A helical protein surface that mixes oily side chains with charged and polar ones asks two things of a binder: cover the hydrophobic groups, and give the polar groups partners worth the water they lose. Here the surface belongs to surfactant protein B from Strongyloidea, and the binder is a nanobody. All structures and outcomes below are computed predictions, with nothing measured.

The target, possibly one domain of the protein: MFAFTAFVILIAAADKVPRDHLDGPYCHMCEVIMNNVRGDFNYDFSNVSPSQLLAKIFYECDQNLAGPANMRCHQIAKDNLMLIYSDLQAGKGAYFICQQLSLC

The starting nanobody: QWQLVESGGGLVQAGGSLRLSCTASGFTVSDAVMGWYRQTAGNEREWVAFISDDGRTHYADSVKGRFTISRDNAKNTVYLQMNSLKPEDTAVYYCAALTSERRILSWGQGTPVTVSS

Co-folded model of the target and the binder:
């Protein structure tokens, strides 16, 4: 009798976990920032320098984040500029780049 | 497995020059994006220069005109020629590689550079 009621409660609790949490809490924000960067350069990075890219990513960090999260955004961009630039030059999408950054 | 081995660091007076070397094994440097980062006393790592697989070179604004990145495909080696060195160039310099297959930025052990004023 108790076992049936407890079983129903456990099933309901398990249904509360969203699938998007498997990508981590910053995955969506990383995608937003990368898509804004991609759109701002009209999806064409053939004439974009790494310094221009870094400046644009910093701008997007500042517009979308505050406090410690913004500081992390700046640090991730600096530490991974070679990767982000190379992926964008190769036409990679935001989700791919954010996976490579271990944010998705 | 692939490895990166940096060399050429040392102590130099301001205005001097150094040439850093990074020899790769396990992959071909012309098939990768190769670059240099440096880490200063503040523990912040910053990019210095990198060379794309198509041979195009890129430099941080703080080193443009003073540093030159190049590669020797026969020796599977990437160089950083550092001229007109300043005390603010004092850092541990790391070679970095990004291969198309892995897409992971790999690091060497670093070579320390000290520029005395």
């Amino acid at each position: 009798m108790f076992a049936f009621t407890a079983f129903v409660i456990l099933i309901a609790a398990a249904d509360k976990v969203p699938r998007d949490h498997l990508d981590g809490p910053y995955c969506h924000m990383c995608e937003v920032i990368m898509n804004n960067v991609r759109g701002d350069f009209n999806y064409d990075f053939s004439n974009v320098s790494p310094s221009q890219l870094l400046a644009k990513i910093f701008y997007e960090c500042d517009q979308n984040l505050a406090g410690p999260a913004n500081m992390r955004c700046h640090q991730i961009a600096k530490d991974n500029l070679m990767l982000i630039y190379s992926d964008l030059q190769a036409g990679k999408g935001a989700y791919f780049i954010c996976q490579q950054l271990s944010l998705c | 497995q692939w490895q990166l081995v940096e060399s050429g660091g040392g102590l130099v007076q301001a205005g001097g020059s150094l040439r850093l070397s990074c020899t790769a094994s396990g992959f071909t440097v012309s098939d990768a994006v190769m670059g240099w980062y440096r880490q200063t006393a503040g523990n912040e790592r910053e990019w210095v220069a990198f060379i794309s697989d198509d041979g195009r070179t890129h430099y941080a604004d703080s080193v443009k005109g003073r540093f030159t990145i190049s590669r020797d495909n026969a020796k599977n080696t990437v160089y950083l020629q550092m001229n007109s060195l300043k005390p603010e160039d004092t850092a541990v310099y790391y070679c970095a590689a990004l291969t198309s297959e892995r897409r992971i930025l790999s690091w060497g052990q670093g070579t320390p550079v000290t520029v005395s004023s």

Numbering is sequential along each chain, without an antibody scheme. At the start, binder Val33, Tyr37, Phe50, Ala96, Leu98 and Leu105 gather around target Met82. Binder Arg56 hydrogen-bonds to target Gln89, and binder Arg103 forms a salt bridge with target Asp87. Each round makes substitutions in the baseline, the best nanobody so far, and is judged against it.

## Round 1: R56Y+R103H

Replacing arginines in CDR2 and CDR3 with R56Y+R103H leaves predicted stability about the same, so the baseline stays. The links to target Gln89 and Asp87 disappear, as does binder Leu98's contact with target Met82, while His103 still rests against target Gln100. The contacts do not explain why these losses cost so little.

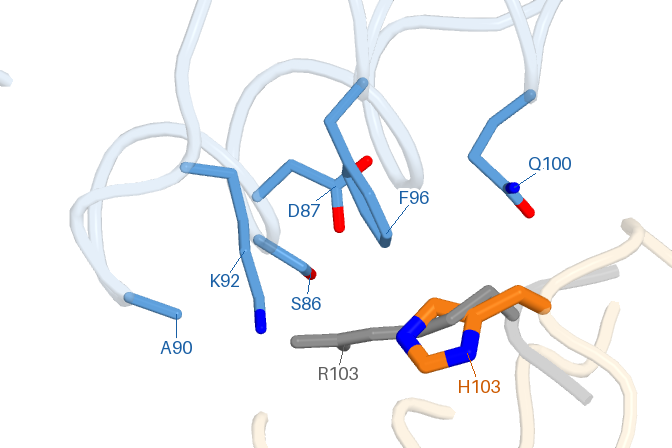
R103H near target Asp87 and Gln100, with the old side chain gray, the new one orange and target residues blue. In every panel, a dashed line is a polar contact in that particular model; a bond that most other predictions lack is treated as absent in the text.

## Round 2: L98Y

L98Y, in CDR3, is predicted to destabilize the complex. The leucine lies against target Met82 and Leu83, whereas the tyrosine variant cannot be placed reliably. A larger, polar-tipped ring may fit this oily patch poorly.

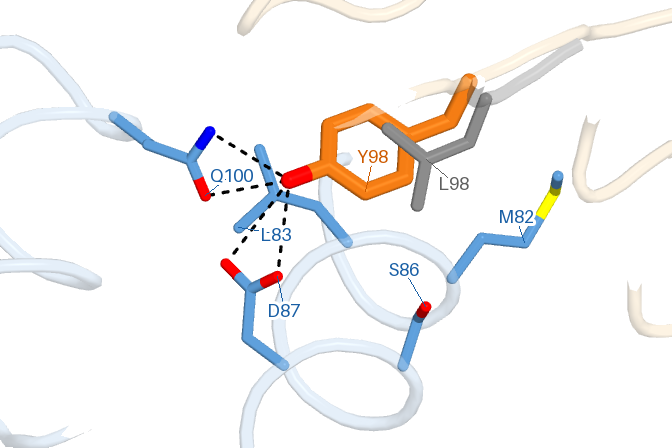
L98Y beside target Met82 and Leu83.

## Round 3: M34G

With M34G in CDR1, predicted stability hardly moves, and the substitution is not kept. Either residue only grazes target Met82, which may explain the indifference. Binder Phe50 trades its contact with target Tyr85 for one with target Leu81.

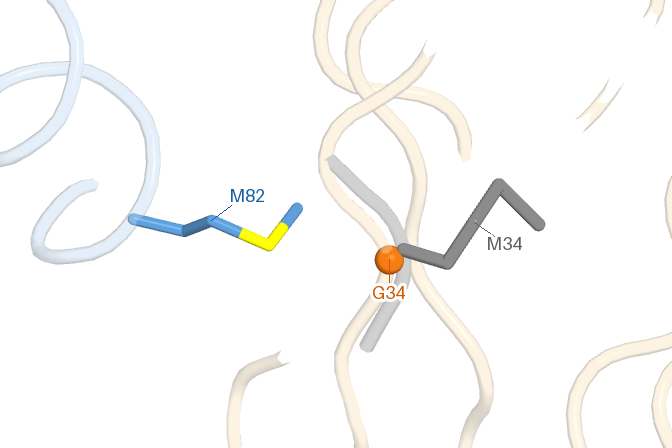
M34G near target Met82.

## Round 4: R103L

R103L is predicted to destabilize the complex severely. Leucine cannot reproduce the salt bridge to target Asp87, and no convincing binding mode emerges. Since histidine is tolerated without that bridge in round 1, the trouble may lie in putting a purely hydrophobic group among polar neighbors.

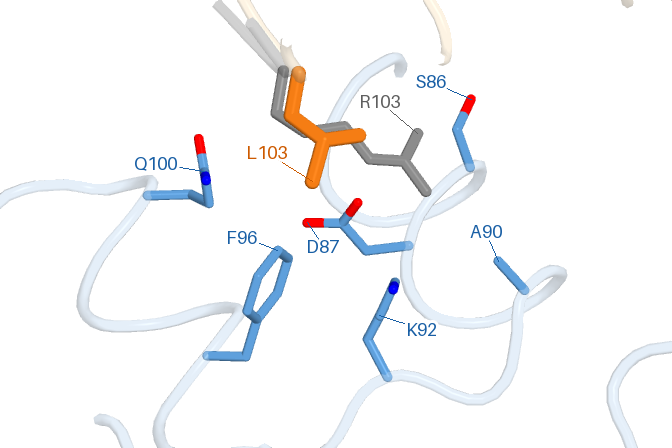
R103L overlaid on the baseline pose, near target Asp87 and Gln100.

## Round 5: R103Y+I104E

The CDR3 pair R103Y+I104E is also predicted to destabilize the complex greatly. It removes the partner of target Asp87 and adds a negative charge where binder Ile104 has no lasting contact. The nanobody's placement becomes uncertain. Charge repulsion could contribute, but the two substitutions cannot be separated.

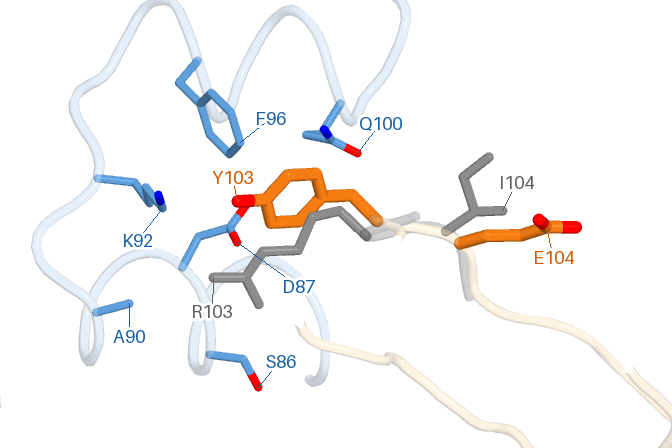
R103Y+I104E overlaid on the baseline pose, near target Asp87, Phe96 and Gln100.

## Round 6: S52F+D53P

In CDR2, S52F+D53P is predicted to stabilize the complex and becomes the baseline. Binder Ser52 has no consistent partner, but Phe52 meets target Tyr85, while binder Phe50 shifts from that tyrosine to target Leu81. Position 53 makes no steady contact before or after. Aromatic packing is a plausible gain, though proline may also help by stiffening the loop.

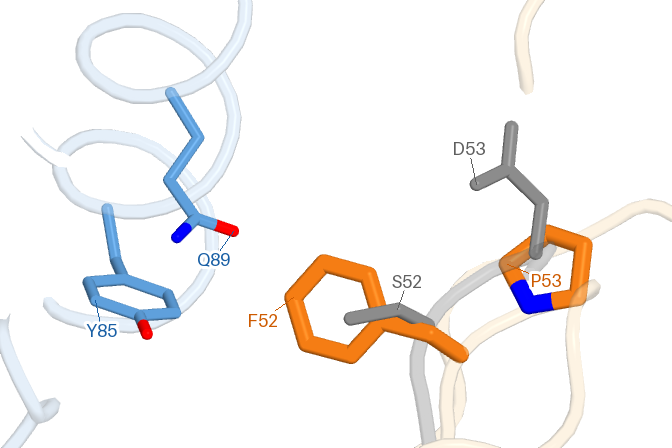
S52F+D53P with target Tyr85 and Gln89.

## Round 7: A96Y

At the base of CDR3, A96Y is predicted to destabilize the complex. Tyrosine reaches target Met82, which alanine only brushes. However, binder Tyr37 loses its contact with target Asp79 and its hydrogen bond to the Met82 backbone, and binder Leu105 loses Met82 too. The ring probably crowds its neighbors.

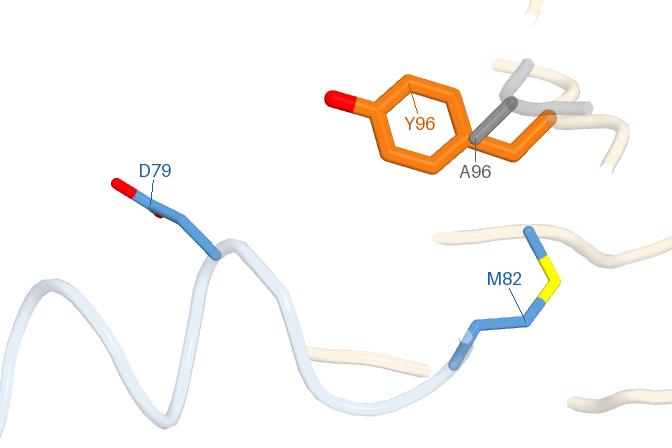
A96Y with target Asp79 and Met82.

## Round 8: F50I+R56W

Together, the CDR2 substitutions F50I+R56W are predicted to destabilize the complex sharply. They replace the ring covering target Pro50, Leu81 and Met82 and the arginine bonded to target Gln89. No dependable pose remains, and either change could be responsible.

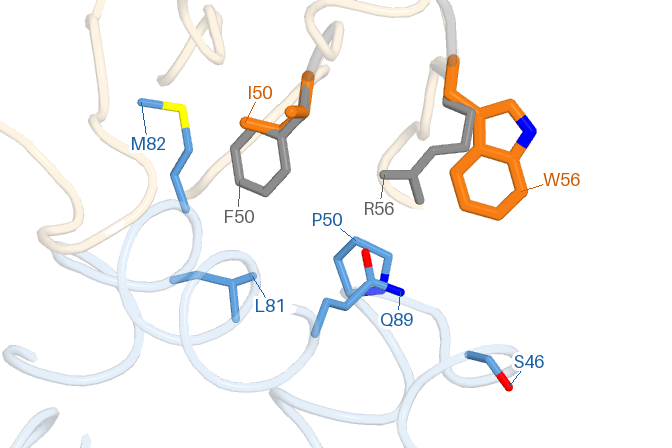
F50I+R56W overlaid on the baseline pose, near target Pro50, Leu81, Met82 and Gln89.

## Round 9: G35D+R103K

Strong destabilization is predicted for G35D+R103K. Aspartate brings a charge to a CDR1 position that skims hydrophobic target Met82. Lysine keeps the positive charge that pairs with target Asp87, but has different hydrogen-bonding geometry. With the binding mode unresolved, neither can be singled out.

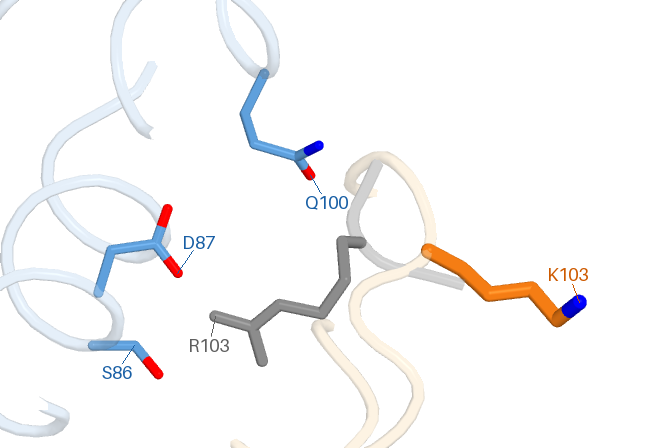
R103K overlaid on the baseline pose, near target Ser86, Asp87 and Gln100.

## Round 10: G35S

G35S is predicted to destabilize the complex. Serine makes fuller contact with target Met82, but that residue loses its backbone hydrogen bond to binder Tyr37 and its contact with binder Leu105. Even a small side chain seems to take up room the methionine needs.

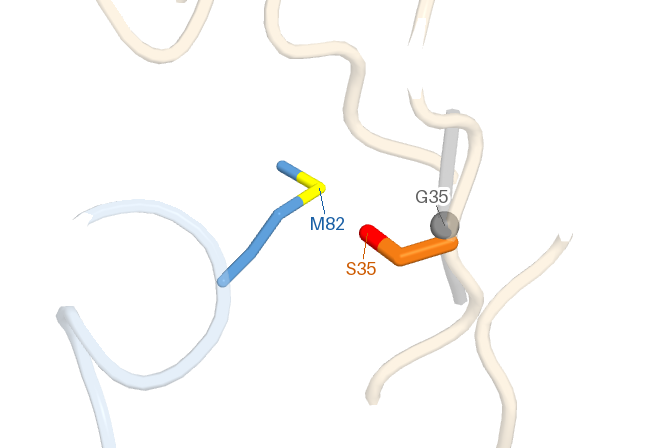
G35S beside target Met82.

## Round 11: F50W+L105I

The combination F50W+L105I is predicted to destabilize the complex. Tryptophan keeps phenylalanine's partners and adds target Tyr85, while binder residue 105 switches from target Met82 to Asn80. Binder Tyr37 again loses target Asp79 and its bond to the Met82 backbone. The disturbance around the methionine appears to outweigh the broader aromatic contact.

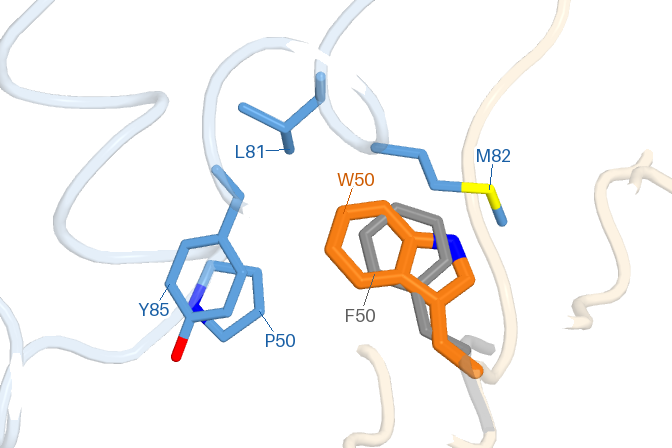
F50W with target Pro50, Leu81, Met82 and Tyr85.

## Round 12: F50N+Y59F

F50N+Y59F is predicted to destabilize the complex heavily, leaving no trustworthy pose. Small, polar asparagine is probably a poor cover for target Pro50, Leu81 and Met82. Binder Tyr59 makes only glancing contact with target Ser51, though losing its hydroxyl could matter too.

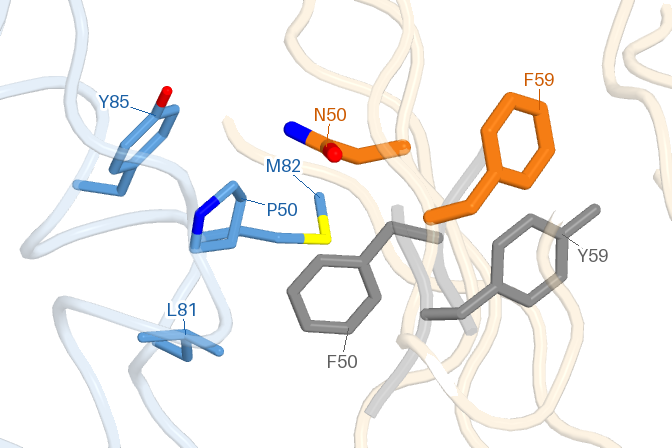
F50N+Y59F with target Pro50, Leu81, Met82 and Tyr85.

## Round 13: F52Y

F52Y adds just a hydroxyl, and is predicted to destabilize the complex greatly. Phenylalanine sits against target Tyr85, but the tyrosine variant has no clear docking arrangement. The hydroxyl might clash or be buried without a partner; the contacts do not settle it.

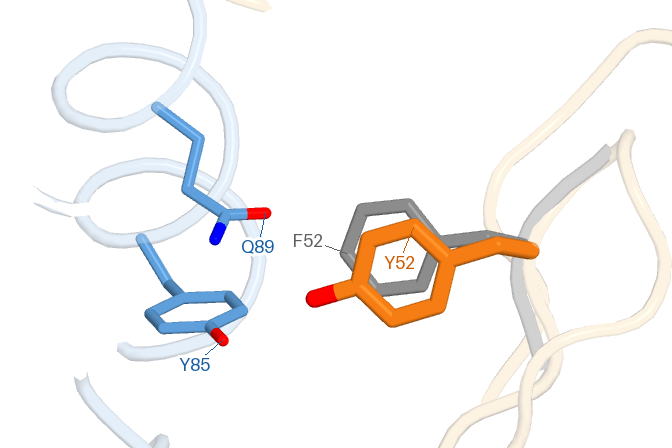
F52Y overlaid on the baseline pose, near target Tyr85 and Gln89.

## Round 14: A32Y+R103Y

For A32Y+R103Y, the prediction is a large destabilization with no reliable pose. Binder Ala32, in CDR1, has no regular target contact, whereas Arg103 pairs with target Asp87. The echo of round 5 suggests that tyrosine suits position 103 poorly, although neither round tests it alone.

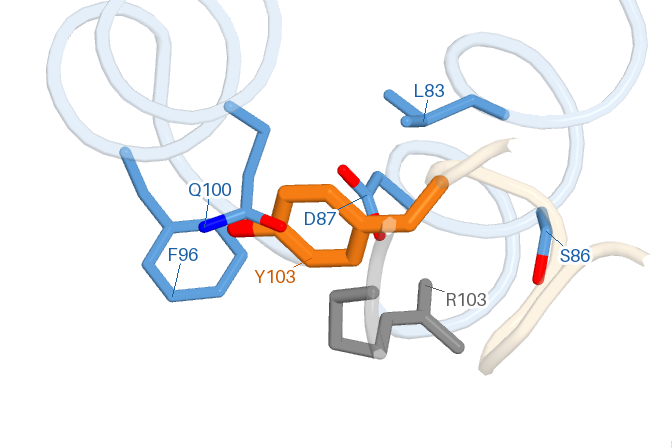
R103Y overlaid on the baseline pose, near target Leu83, Asp87 and Gln100.

## Round 15: A96P

A96P is predicted to stabilize the complex strongly, and joins S52F+D53P in the baseline. Proline turns alanine's marginal touch on target Met82 into close packing, without the losses seen with tyrosine. Binder Arg103 also gains a hydrogen bond to target Ser86. The compact ring plausibly fills spare space while steadying CDR3.

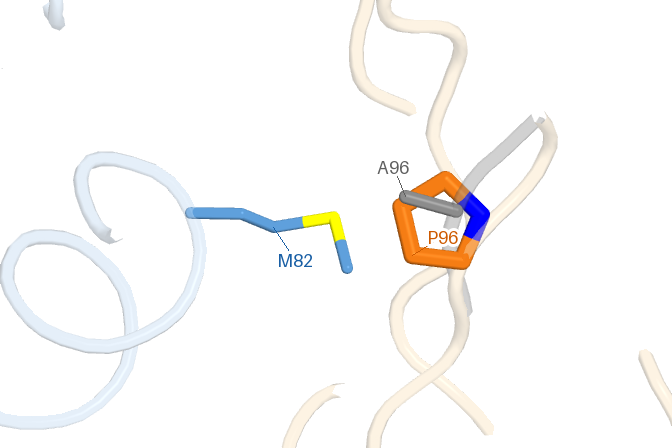
A96P beside target Met82.

## Round 16: R56Y

On its own, R56Y is predicted to destabilize the complex severely. The arginine that bonds to target Gln89 is gone, and the pose becomes uncertain. Round 1 tolerates this substitution alongside R103H, so its cost seems to depend on the surrounding sequence, perhaps including the altered CDR2.

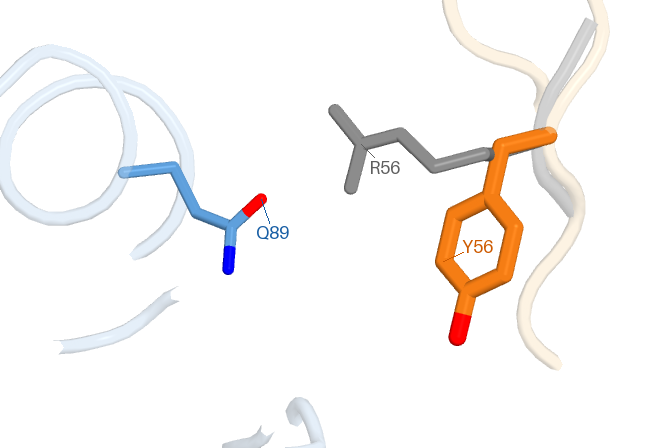
R56Y overlaid on the baseline pose, near target Gln89.

## Round 17: M34G

Applied to the current baseline, M34G is predicted neither to stabilize nor to destabilize the complex appreciably, and is not kept. Contact with target Met82 remains faint. Binder Tyr37 gains a hydrogen bond to the backbone of target Asp79, without evident benefit.

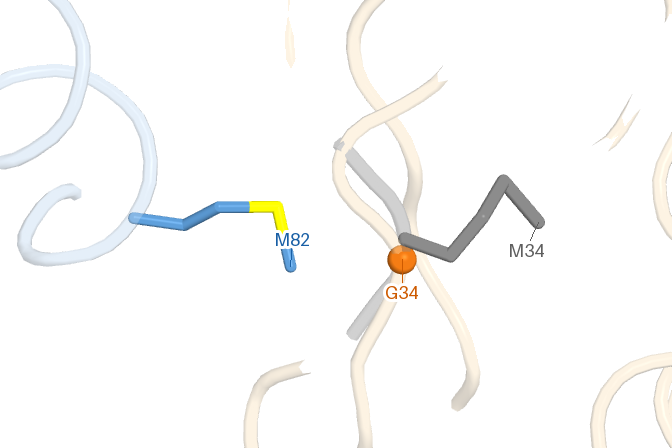
M34G with target Met82.

## What this target wants

The best design carries S52F+D53P+A96P. Its interface is modeled with confidence, and its complex is predicted to be far more stable than the starting one.

Its sequence: QWQLVESGGGLVQAGGSLRLSCTASGFTVSDAVMGWYRQTAGNEREWVAFIFPDGRTHYADSVKGRFTISRDNAKNTVYLQMNSLKPEDTAVYYCPALTSERRILSWGQGTPVTVSS

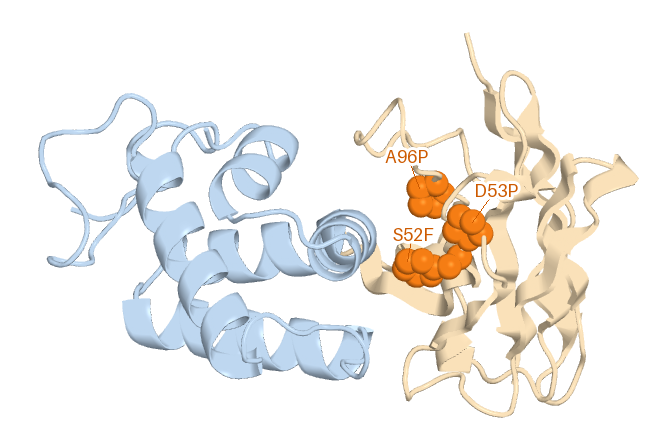
The final complex, with the target pale blue, the binder pale orange and the S52F+D53P+A96P side chains as orange spheres.

The predictions favor a snug, hydrophobic enclosure for target Met82, built from binder Val33, Tyr37, Phe50, Pro96, Leu98 and Leu105, with Tyr37 also hydrogen-bonding to the target backbone. Compact proline suits binder position 96, and glycine suits 35.

Beside this core, they favor aromatic cover: binder Trp47 and Phe50 over target Pro50 and Leu81, and binder Phe52 (tested only alongside Pro53) and His58 against target Tyr85. Arginines serve the polar residues, with binder Arg45 reaching target Asp79, Arg56 reaching target Gln89, and Arg103 reaching target Ser86 and Asp87.

In the binder, the predictions argue against tyrosine at 52, 96 or 98, leucine at 103 and, in the final setting, tyrosine at 56. Every variant replacing Phe50 also fares worse, though each carries a second substitution. Added contact is favored when it leaves the packing and backbone hydrogen bond at target Met82 intact.